User: A tyrosine on the helical face of the bacterial protein FlgN lies amid the nonpolar side chains of a 72-residue minibinder. How do changes to that binder affect the fit?

The target, FlgN: MLSYHLQSALSDLRDLIKITESDVEDIKIANHNPQFDRLKLKEEKLKSFESKKAMIDHEIASLISINPSTELTQLLNEEQHEYLAELKVELQNLRDANKRYAKLVLAVSNLYNTFLERLVPTEMQGYNRVASKDSTILKVRV

The starting binder: MLSEEIIKKLRKLLKEFISPYANEIKKEIKKALKNNDDEDVEFLIEMIEDYIEPFKKHLRVTKKLDKKIFGK

Backbone model:
């Protein structure tokens, strides 16, 4: 049913926004672990939203096919129009939050790569360091 | 024992980076300089490599979200 899938997609979208906004705040203060812990949930919510978007697209296409002489705006009830308007707003909010996070993640990754490039001996920069890492994998210290 | 080249690199890194993400790295650089021990530099490199991998995963998820939802 279209109204159910619209409401469910909106819920997933709001969850994605909350997760992404939390990631933005945590990355600003170098709070690693909560970001890493939320990554699996973020992927699950993305997959869930995509599935519901596909169901919504299919149901709208079916409505249009059954009623070819009626405009889509007249095929949807007031509740469905409200959900679509909310989805549009929240999609923009998610896009903005996701762009902020992407910029910060890239900056942090570049910082760490710069540290590595300056610490790794020049003669080893062209080689895979996996073998060296394997020889020190279980190194633990207080 | 640390080479003179490595000591110079470590001291330069302590001076150049001001970021919350550098704080733990700088702490380990100071330890390596104090102990004068190649094993501390190997640990530092491994620690930084461990930090990069989760952020690579986050970057991939962030790009996937952008592409799948917004069509980029």
């Amino acid at each position: 049913m279209l109204s159910y899938h619209l409401q469910s997609a909106l819920s997933d979208l709001r969850d994605l926004i909350k997760i992404t906004e939390s990631d933005v705040e945590d990355i600003k203060i170098a709070n690693h672990n909560p970001q890493f812990d939320r990554l699996k949930l973020k992927e699950e919510k993305l997959k869930s939203f995509e599935s519901k978007k596909a169901m919504i697209d299919h149901e709208i296409a079916s409505l249009i096919s059954i009623n070819p002489s009626t405009e889509l705006t007249q095929l949807l009830n007031e509740e469905q129009h409200e959900y679509l308007a909310e989805l549009k707003v929240e999609l923009q909010n998610l896009r903005d939050a996701n762009k902020r996070y992407a910029k910060l993640v890239l900056a942090v990754s570049n910082l760490y790569n710069t540290f590595l490039e300056r610490l790794v001996p020049t003669e080893m920069q062209g080689y895979n360091r996996v073998a060296s890492k394997d020889s020190t994998i279980l190194k633990v210290r207080v | 024992m640390l080479s003179e080249e490595i000591i110079k690199k470590l001291r330069k890194l302590l001076k150049e980076f001001i970021s919350p993400y550098a704080n733990e790295i700088k702490k380990e650089i100071k330890k390596a300089l104090k102990n004068n021990d190649d094993e501390d530099v190997e640990f530092l490199i491994e620690m930084i490599e461990d930090y990069i991998e989760p952020f690579k995963k986050h970057l991939r998820v962030t790009k996937k979200l952008d592409k799948k939802i917004f069509g980029k």

Reply: That tyrosine is FlgN's Tyr112. The binder's first two helices gather around it and nearby Phe115, while the long third helix runs past FlgN's Phe36 toward Leu46 and Leu94. All structures and binding outcomes here are computational estimates, with nothing measured. Each trial is compared with the running best, initially the starting binder.

User: In the third helix, Lys64 forms a salt bridge with FlgN's Glu43 and leans on its Leu46. What does Lys64Val do?

Reply: The modelled interaction gets weaker. Valine has no charge to pair with Glu43 and only grazes Leu46, so both the length and the charge of lysine probably help.

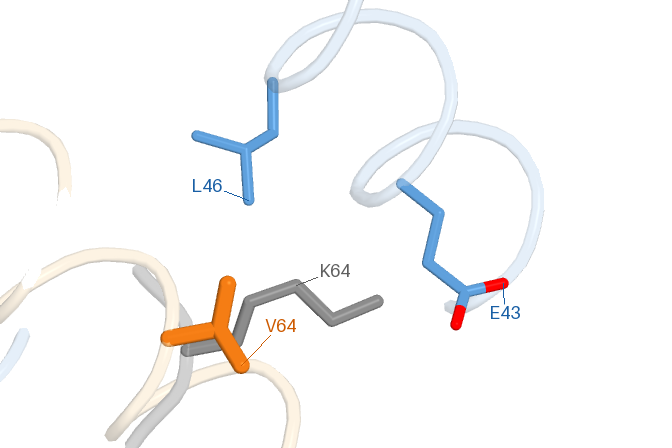
Lys64Val beside FlgN's Glu43 and Leu46, with the old side chain gray, the new one orange and target residues blue. Only one of the repeated predictions is pictured each time, with dashes for its possible hydrogen bonds; the text follows the consensus of the predictions, so the two can differ.

User: Leu13, in the first helix, packs against the target's Phe115, Arg118 and Leu119. How does Leu13Tyr fare?

Reply: It ranks far lower, and no reliable binding arrangement emerges. A rigid ring tipped with a hydroxyl may be too bulky for the space leucine fills.

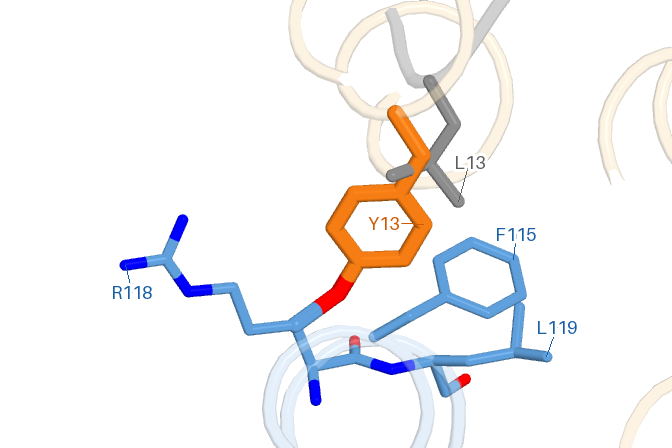
Leu13Tyr with FlgN's Phe115, Arg118 and Leu119.

User: Back in the third helix, Leu65 rests on FlgN's Leu46, Leu94 and Asn98. What about Leu65Glu?

Reply: The modelled interaction becomes much weaker, leaving the binder's placement uncertain. The likely cost is burying a negative charge between leucines, which cannot replace the water it gives up.

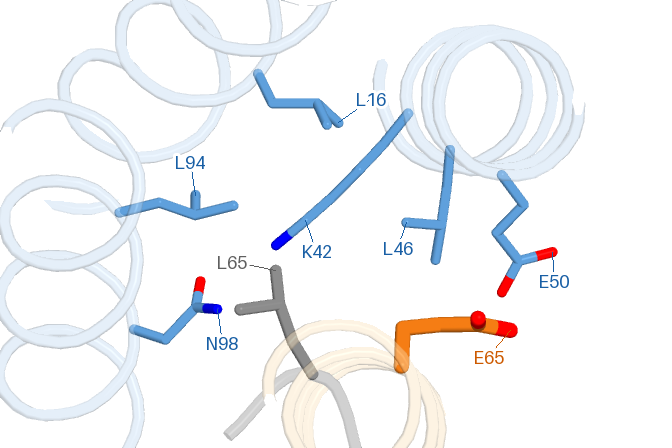
Leu65Glu among FlgN's Leu46, Leu94 and Asn98.

User: In the same helix, Ile48 touches FlgN's Tyr112 and Leu116, while Thr62 touches Ala102 and makes a backbone hydrogen bond with Asn98. What if Ile48Val and Thr62Asp come together?

Reply: The pair ranks far lower, with no dependable model of the complex. Valine could leave a gap, and aspartate could put a charge in a tight spot, but their effects cannot be separated.

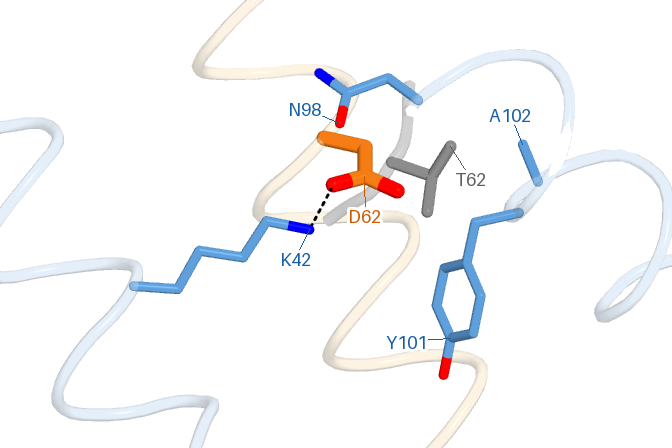
Thr62Asp near FlgN's Asn98, Tyr101 and Ala102.

User: Near that helix's end, Ile69 sits against the target's Leu46 and Phe49. What follows from Ile69Ser?

Reply: A weaker modelled interaction. Serine loses both contacts and just brushes FlgN's Leu91 and Arg95. It is probably too small and polar to cover this greasy patch.

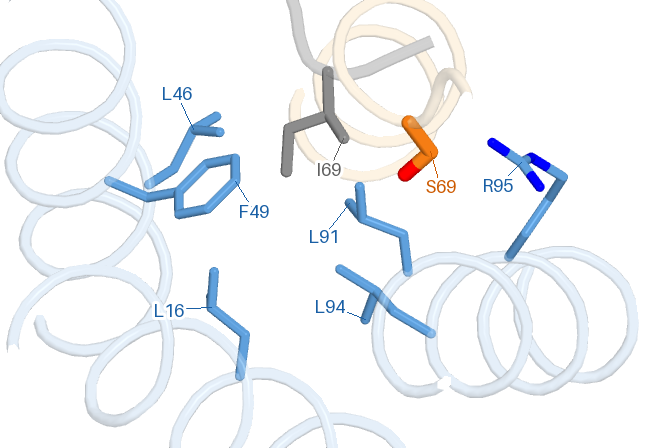
Ile69Ser with FlgN's Leu46, Phe49, Leu91 and Arg95.

User: Leu13 again, against FlgN's Phe115, Arg118 and Leu119: how does Leu13Ala compare?

Reply: This ranks lower, though the drop is smaller than with tyrosine. Alanine scarcely reaches Leu119 and loses the other contacts. With a larger and a smaller residue both falling short, the site seems to suit a medium nonpolar side chain.

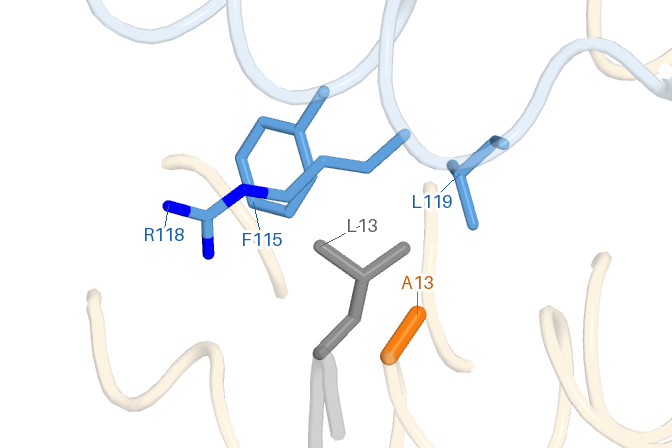
Leu13Ala with FlgN's Phe115, Arg118 and Leu119.

User: In the third helix, Leu59 touches FlgN's Val105, and Val61 touches its Leu39, Lys42 and Glu43. What happens with Leu59Trp and Val61Ile?

Reply: The ranking is about level, so neither is kept. Tryptophan trades Val105 for Ala102 and Leu106, while isoleucine retains Lys42 and Glu43 but loses Leu39. Elsewhere, the binder's Tyr21 loses some contacts, including a hydrogen bond. The extra bulk appears to rearrange the packing without a net gain.

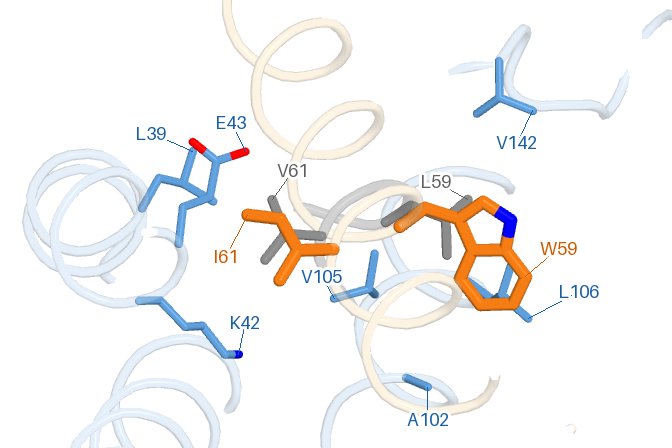
Leu59Trp and Val61Ile with FlgN's Leu39, Lys42, Glu43, Ala102, Val105 and Leu106.

User: Lys9, in the first helix, only skims the target's Arg118. What does Lys9Phe bring?

Reply: A much weaker modelled interaction. The ring packs against FlgN's Arg118 and Leu119, but the binder's Leu13 loses both, and its Glu16 loses a salt bridge to Arg118. Phenylalanine seems to displace contacts worth more than its own.

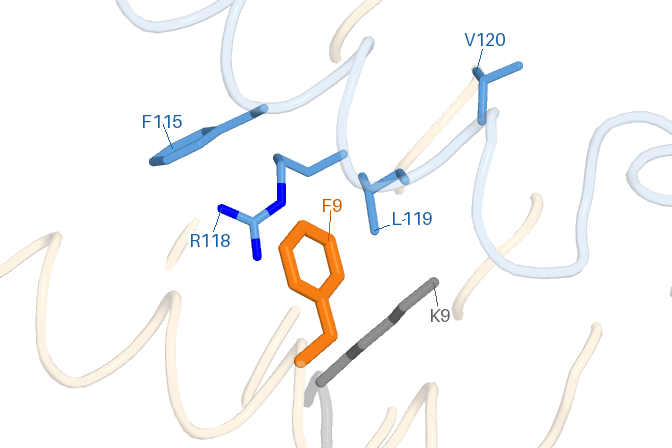
Lys9Phe near FlgN's Phe115, Arg118 and Leu119.

User: In the second helix, Pro20 lightly touches FlgN's Lys28 and Ala30, and Glu28 has no lasting target contact. How do Pro20Tyr and Glu28Gln do?

Reply: Together they rank far lower, and the binder cannot be placed with confidence. The old contacts don't explain this. Proline may help shape the start of the helix, but neither change is tested alone.

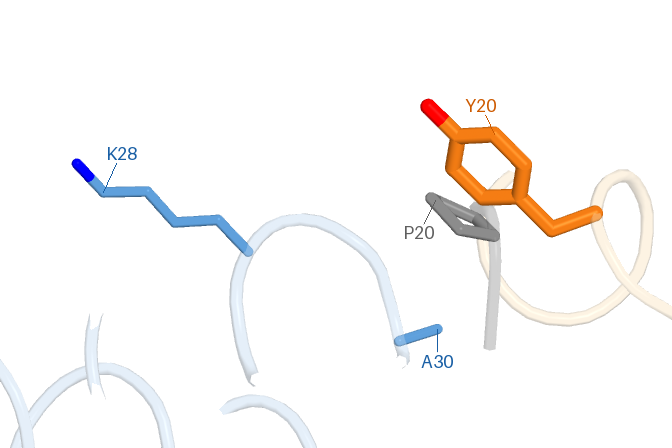
Pro20Tyr, with the variant laid onto the earlier design's pose, near FlgN's Lys28 and Ala30.

User: Next door, Tyr21 hydrogen-bonds to the backbone of FlgN's Ile27 and nestles among Ile27, Ala30, His32, Val108 and Tyr112. What about Tyr21Met?

Reply: The modelled interaction weakens sharply. Methionine makes only glancing contact with FlgN's Lys28 and Tyr112, and the hydrogen bond is gone. This pocket probably prefers a flat ring with a polar group to a flexible chain.

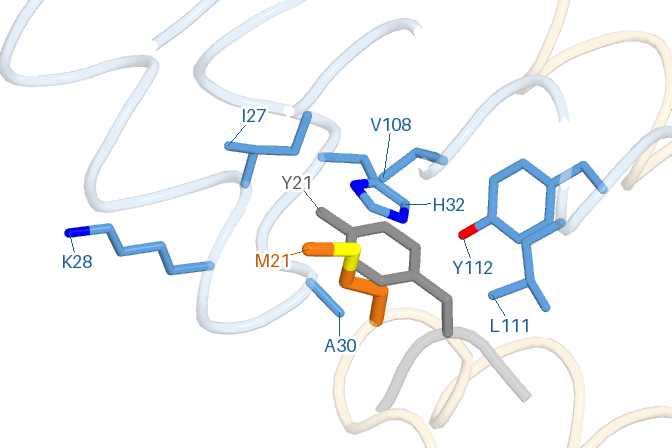
Tyr21Met with FlgN's Ile27, Lys28, Ala30, His32, Val108 and Tyr112.

User: And Tyr21His, replacing that same tyrosine between FlgN's Ile27 and Tyr112?

Reply: The modelled interaction gets stronger, and this becomes the running best. Histidine keeps the packing partners and the bond to Ile27's backbone, and adds a hydrogen bond to Tyr112. Its compact ring has two nitrogens, which may let it serve polar partners on both sides of the pocket.

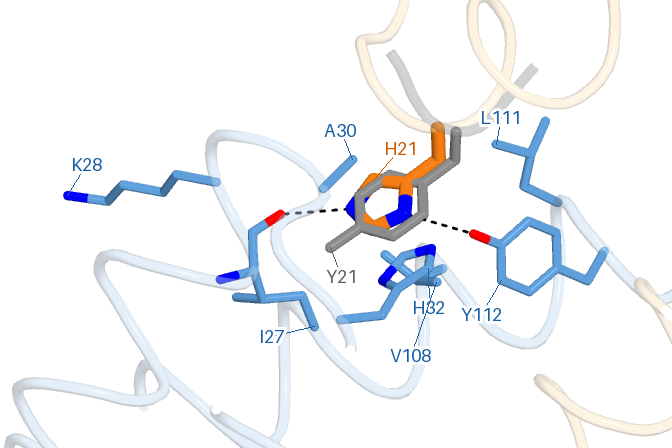
Tyr21His with FlgN's Ile27, Ala30, His32, Val108 and Tyr112.

User: With His21 in place, what does Leu65Phe do where leucine meets FlgN's Leu46, Leu94 and Asn98?

Reply: The ranking hardly moves, and leucine stays. Phenylalanine keeps Leu46 and Leu94, gives up Asn98 and reaches the target's Phe49 and Glu50. Set beside the glutamate result, this suggests that nonpolar character matters more here than exact shape.

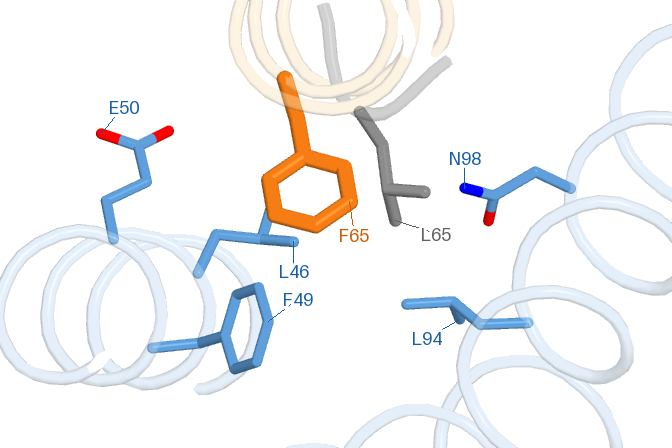
Leu65Phe with FlgN's Leu46, Phe49, Glu50, Leu94 and Asn98.

User: His21 bonds to FlgN's Ile27 and Tyr112, and Leu59 touches its Val105. What comes of His21Tyr with Leu59Ile?

Reply: That combination ranks lower. Tyrosine still bonds to Ile27's backbone but loses His32 and Tyr112, while isoleucine keeps Val105 and adds Leu106. The earlier comparison at position 21 makes the loss of histidine a likely cause, though isoleucine's share is unknown.

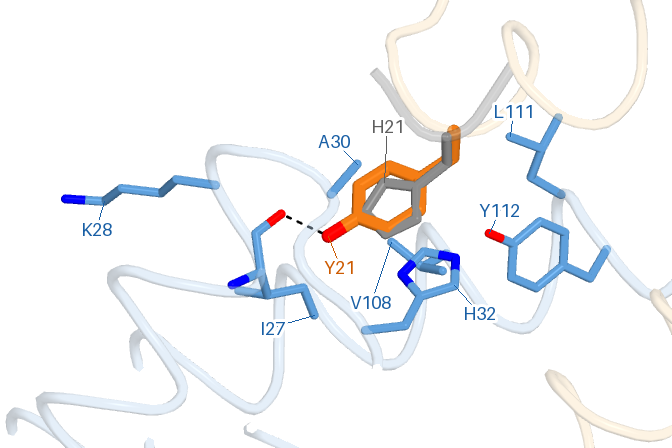
His21Tyr with FlgN's Ile27, Ala30, His32, Val108 and Tyr112.

User: In the third helix, His58 touches FlgN's Gln35, Leu39 and Tyr101, hydrogen-bonding to Tyr101 and the Gln35 backbone. Phe70 lies on the target's Leu91, Leu94 and Arg95. What about His58Gln with Phe70Leu?

Reply: The pair ranks higher, and both join His21 in the running best. Glutamine preserves both hydrogen bonds and now packs against FlgN's Phe36, Tyr101 and Val105. Leucine keeps phenylalanine's partners, adds Asn98 and gains a backbone hydrogen bond with Arg95. More flexible side chains may let the helix settle better, but either change could account for the gain.

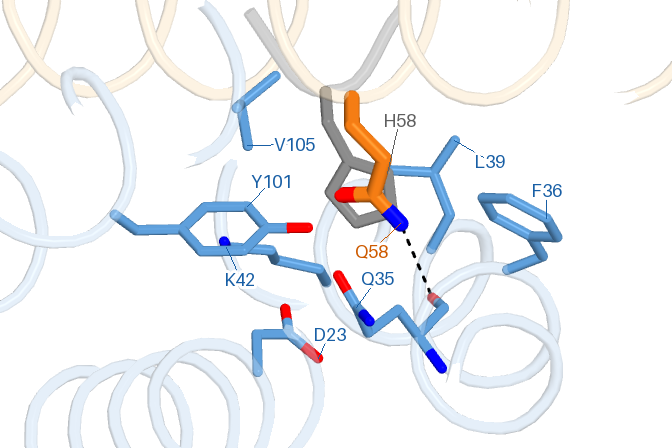
His58Gln with FlgN's Gln35, Phe36, Leu39, Tyr101 and Val105.

User: Along that helix, Phe55 is surrounded by FlgN's Ile27, His32, Phe36, Val108 and Tyr112, while Asp66 hardly touches its Asn98. How do Phe55Tyr and Asp66Arg fare?

Reply: The modelled interaction is weaker and the binder docks differently, so neither is kept. Tyrosine now lies by FlgN's Leu16, Lys42, Leu46, Leu94 and Asn98 and hydrogen-bonds to Thr20, while arginine meets Phe36 and Leu39. The original pocket may lack room for a hydroxyl, although the charge reversal could also drive the move.

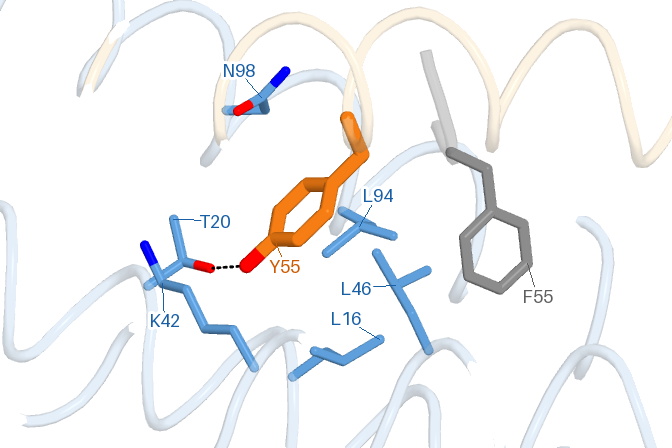
Phe55Tyr, with the old binder laid onto the new pose, near FlgN's Leu16, Thr20, Leu46 and Leu94.

User: Lys9 skims FlgN's Arg118, and Thr62 touches its Ala102 and makes the backbone bond with Asn98. What do Lys9Arg and Thr62Asn give?

Reply: They rank far lower, with no trustworthy placement of the binder. Both trials that replace Thr62 end this way, hinting that its compact, branched shape matters, but each includes a second change.

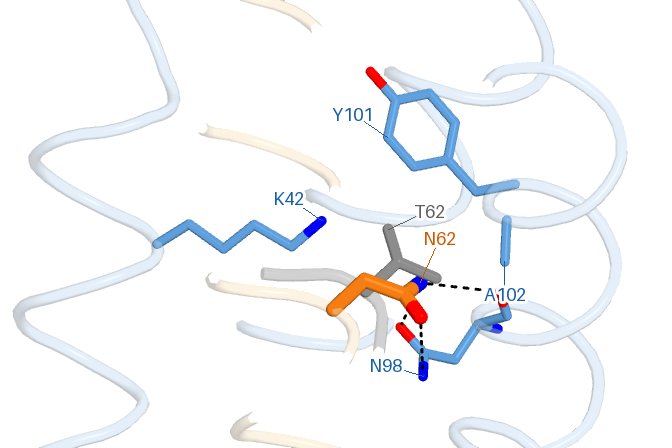
Thr62Asn near FlgN's Asn98, Tyr101 and Ala102.

User: Which design comes out best overall?

Reply: The one carrying Tyr21His, His58Gln and Phe70Leu. It ranks far higher than the starting binder, and its interface is predicted with confidence.

Its sequence: MLSEEIIKKLRKLLKEFISPHANEIKKEIKKALKNNDDEDVEFLIEMIEDYIEPFKKQLRVTKKLDKKILGK

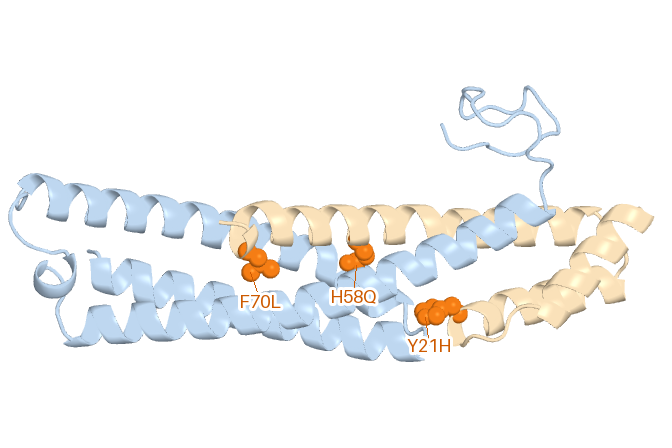
The whole final complex, with FlgN pale blue, the binder pale orange and the side chains that differ from the start as orange spheres.

User: So what does FlgN want from a binder?

Reply: The predictions favor a long nonpolar contact surface with a few well-placed polar groups. At binder position 21 they favor a small polar ring, histidine, bonding to the target's Ile27 backbone and Tyr112. Leucine at 13 suits FlgN's Phe115 and Leu119, beside the binder's Glu16, which pairs with Arg118. The binder's Phe17, Ile25, Ile48, Ile52 and Phe55 cover the area around the target's Tyr112 and Phe115, though none is tested alone.

Farther along, the predictions favor leucine or phenylalanine at 65 and isoleucine at 69 for the patch formed by FlgN's Leu46, Phe49 and Leu94, with lysine at 64 alongside. Glutamine at 58 and leucine at 70 are supported as a pair.

They disfavor a negative charge at 65, serine at 69, valine at 64, methionine at 21, a much larger or smaller residue at 13, and a ring at 9 that displaces its neighbours' contacts. Replacing the binder's Pro20, Phe55 or Thr62 also looks risky, though that evidence comes only from paired changes.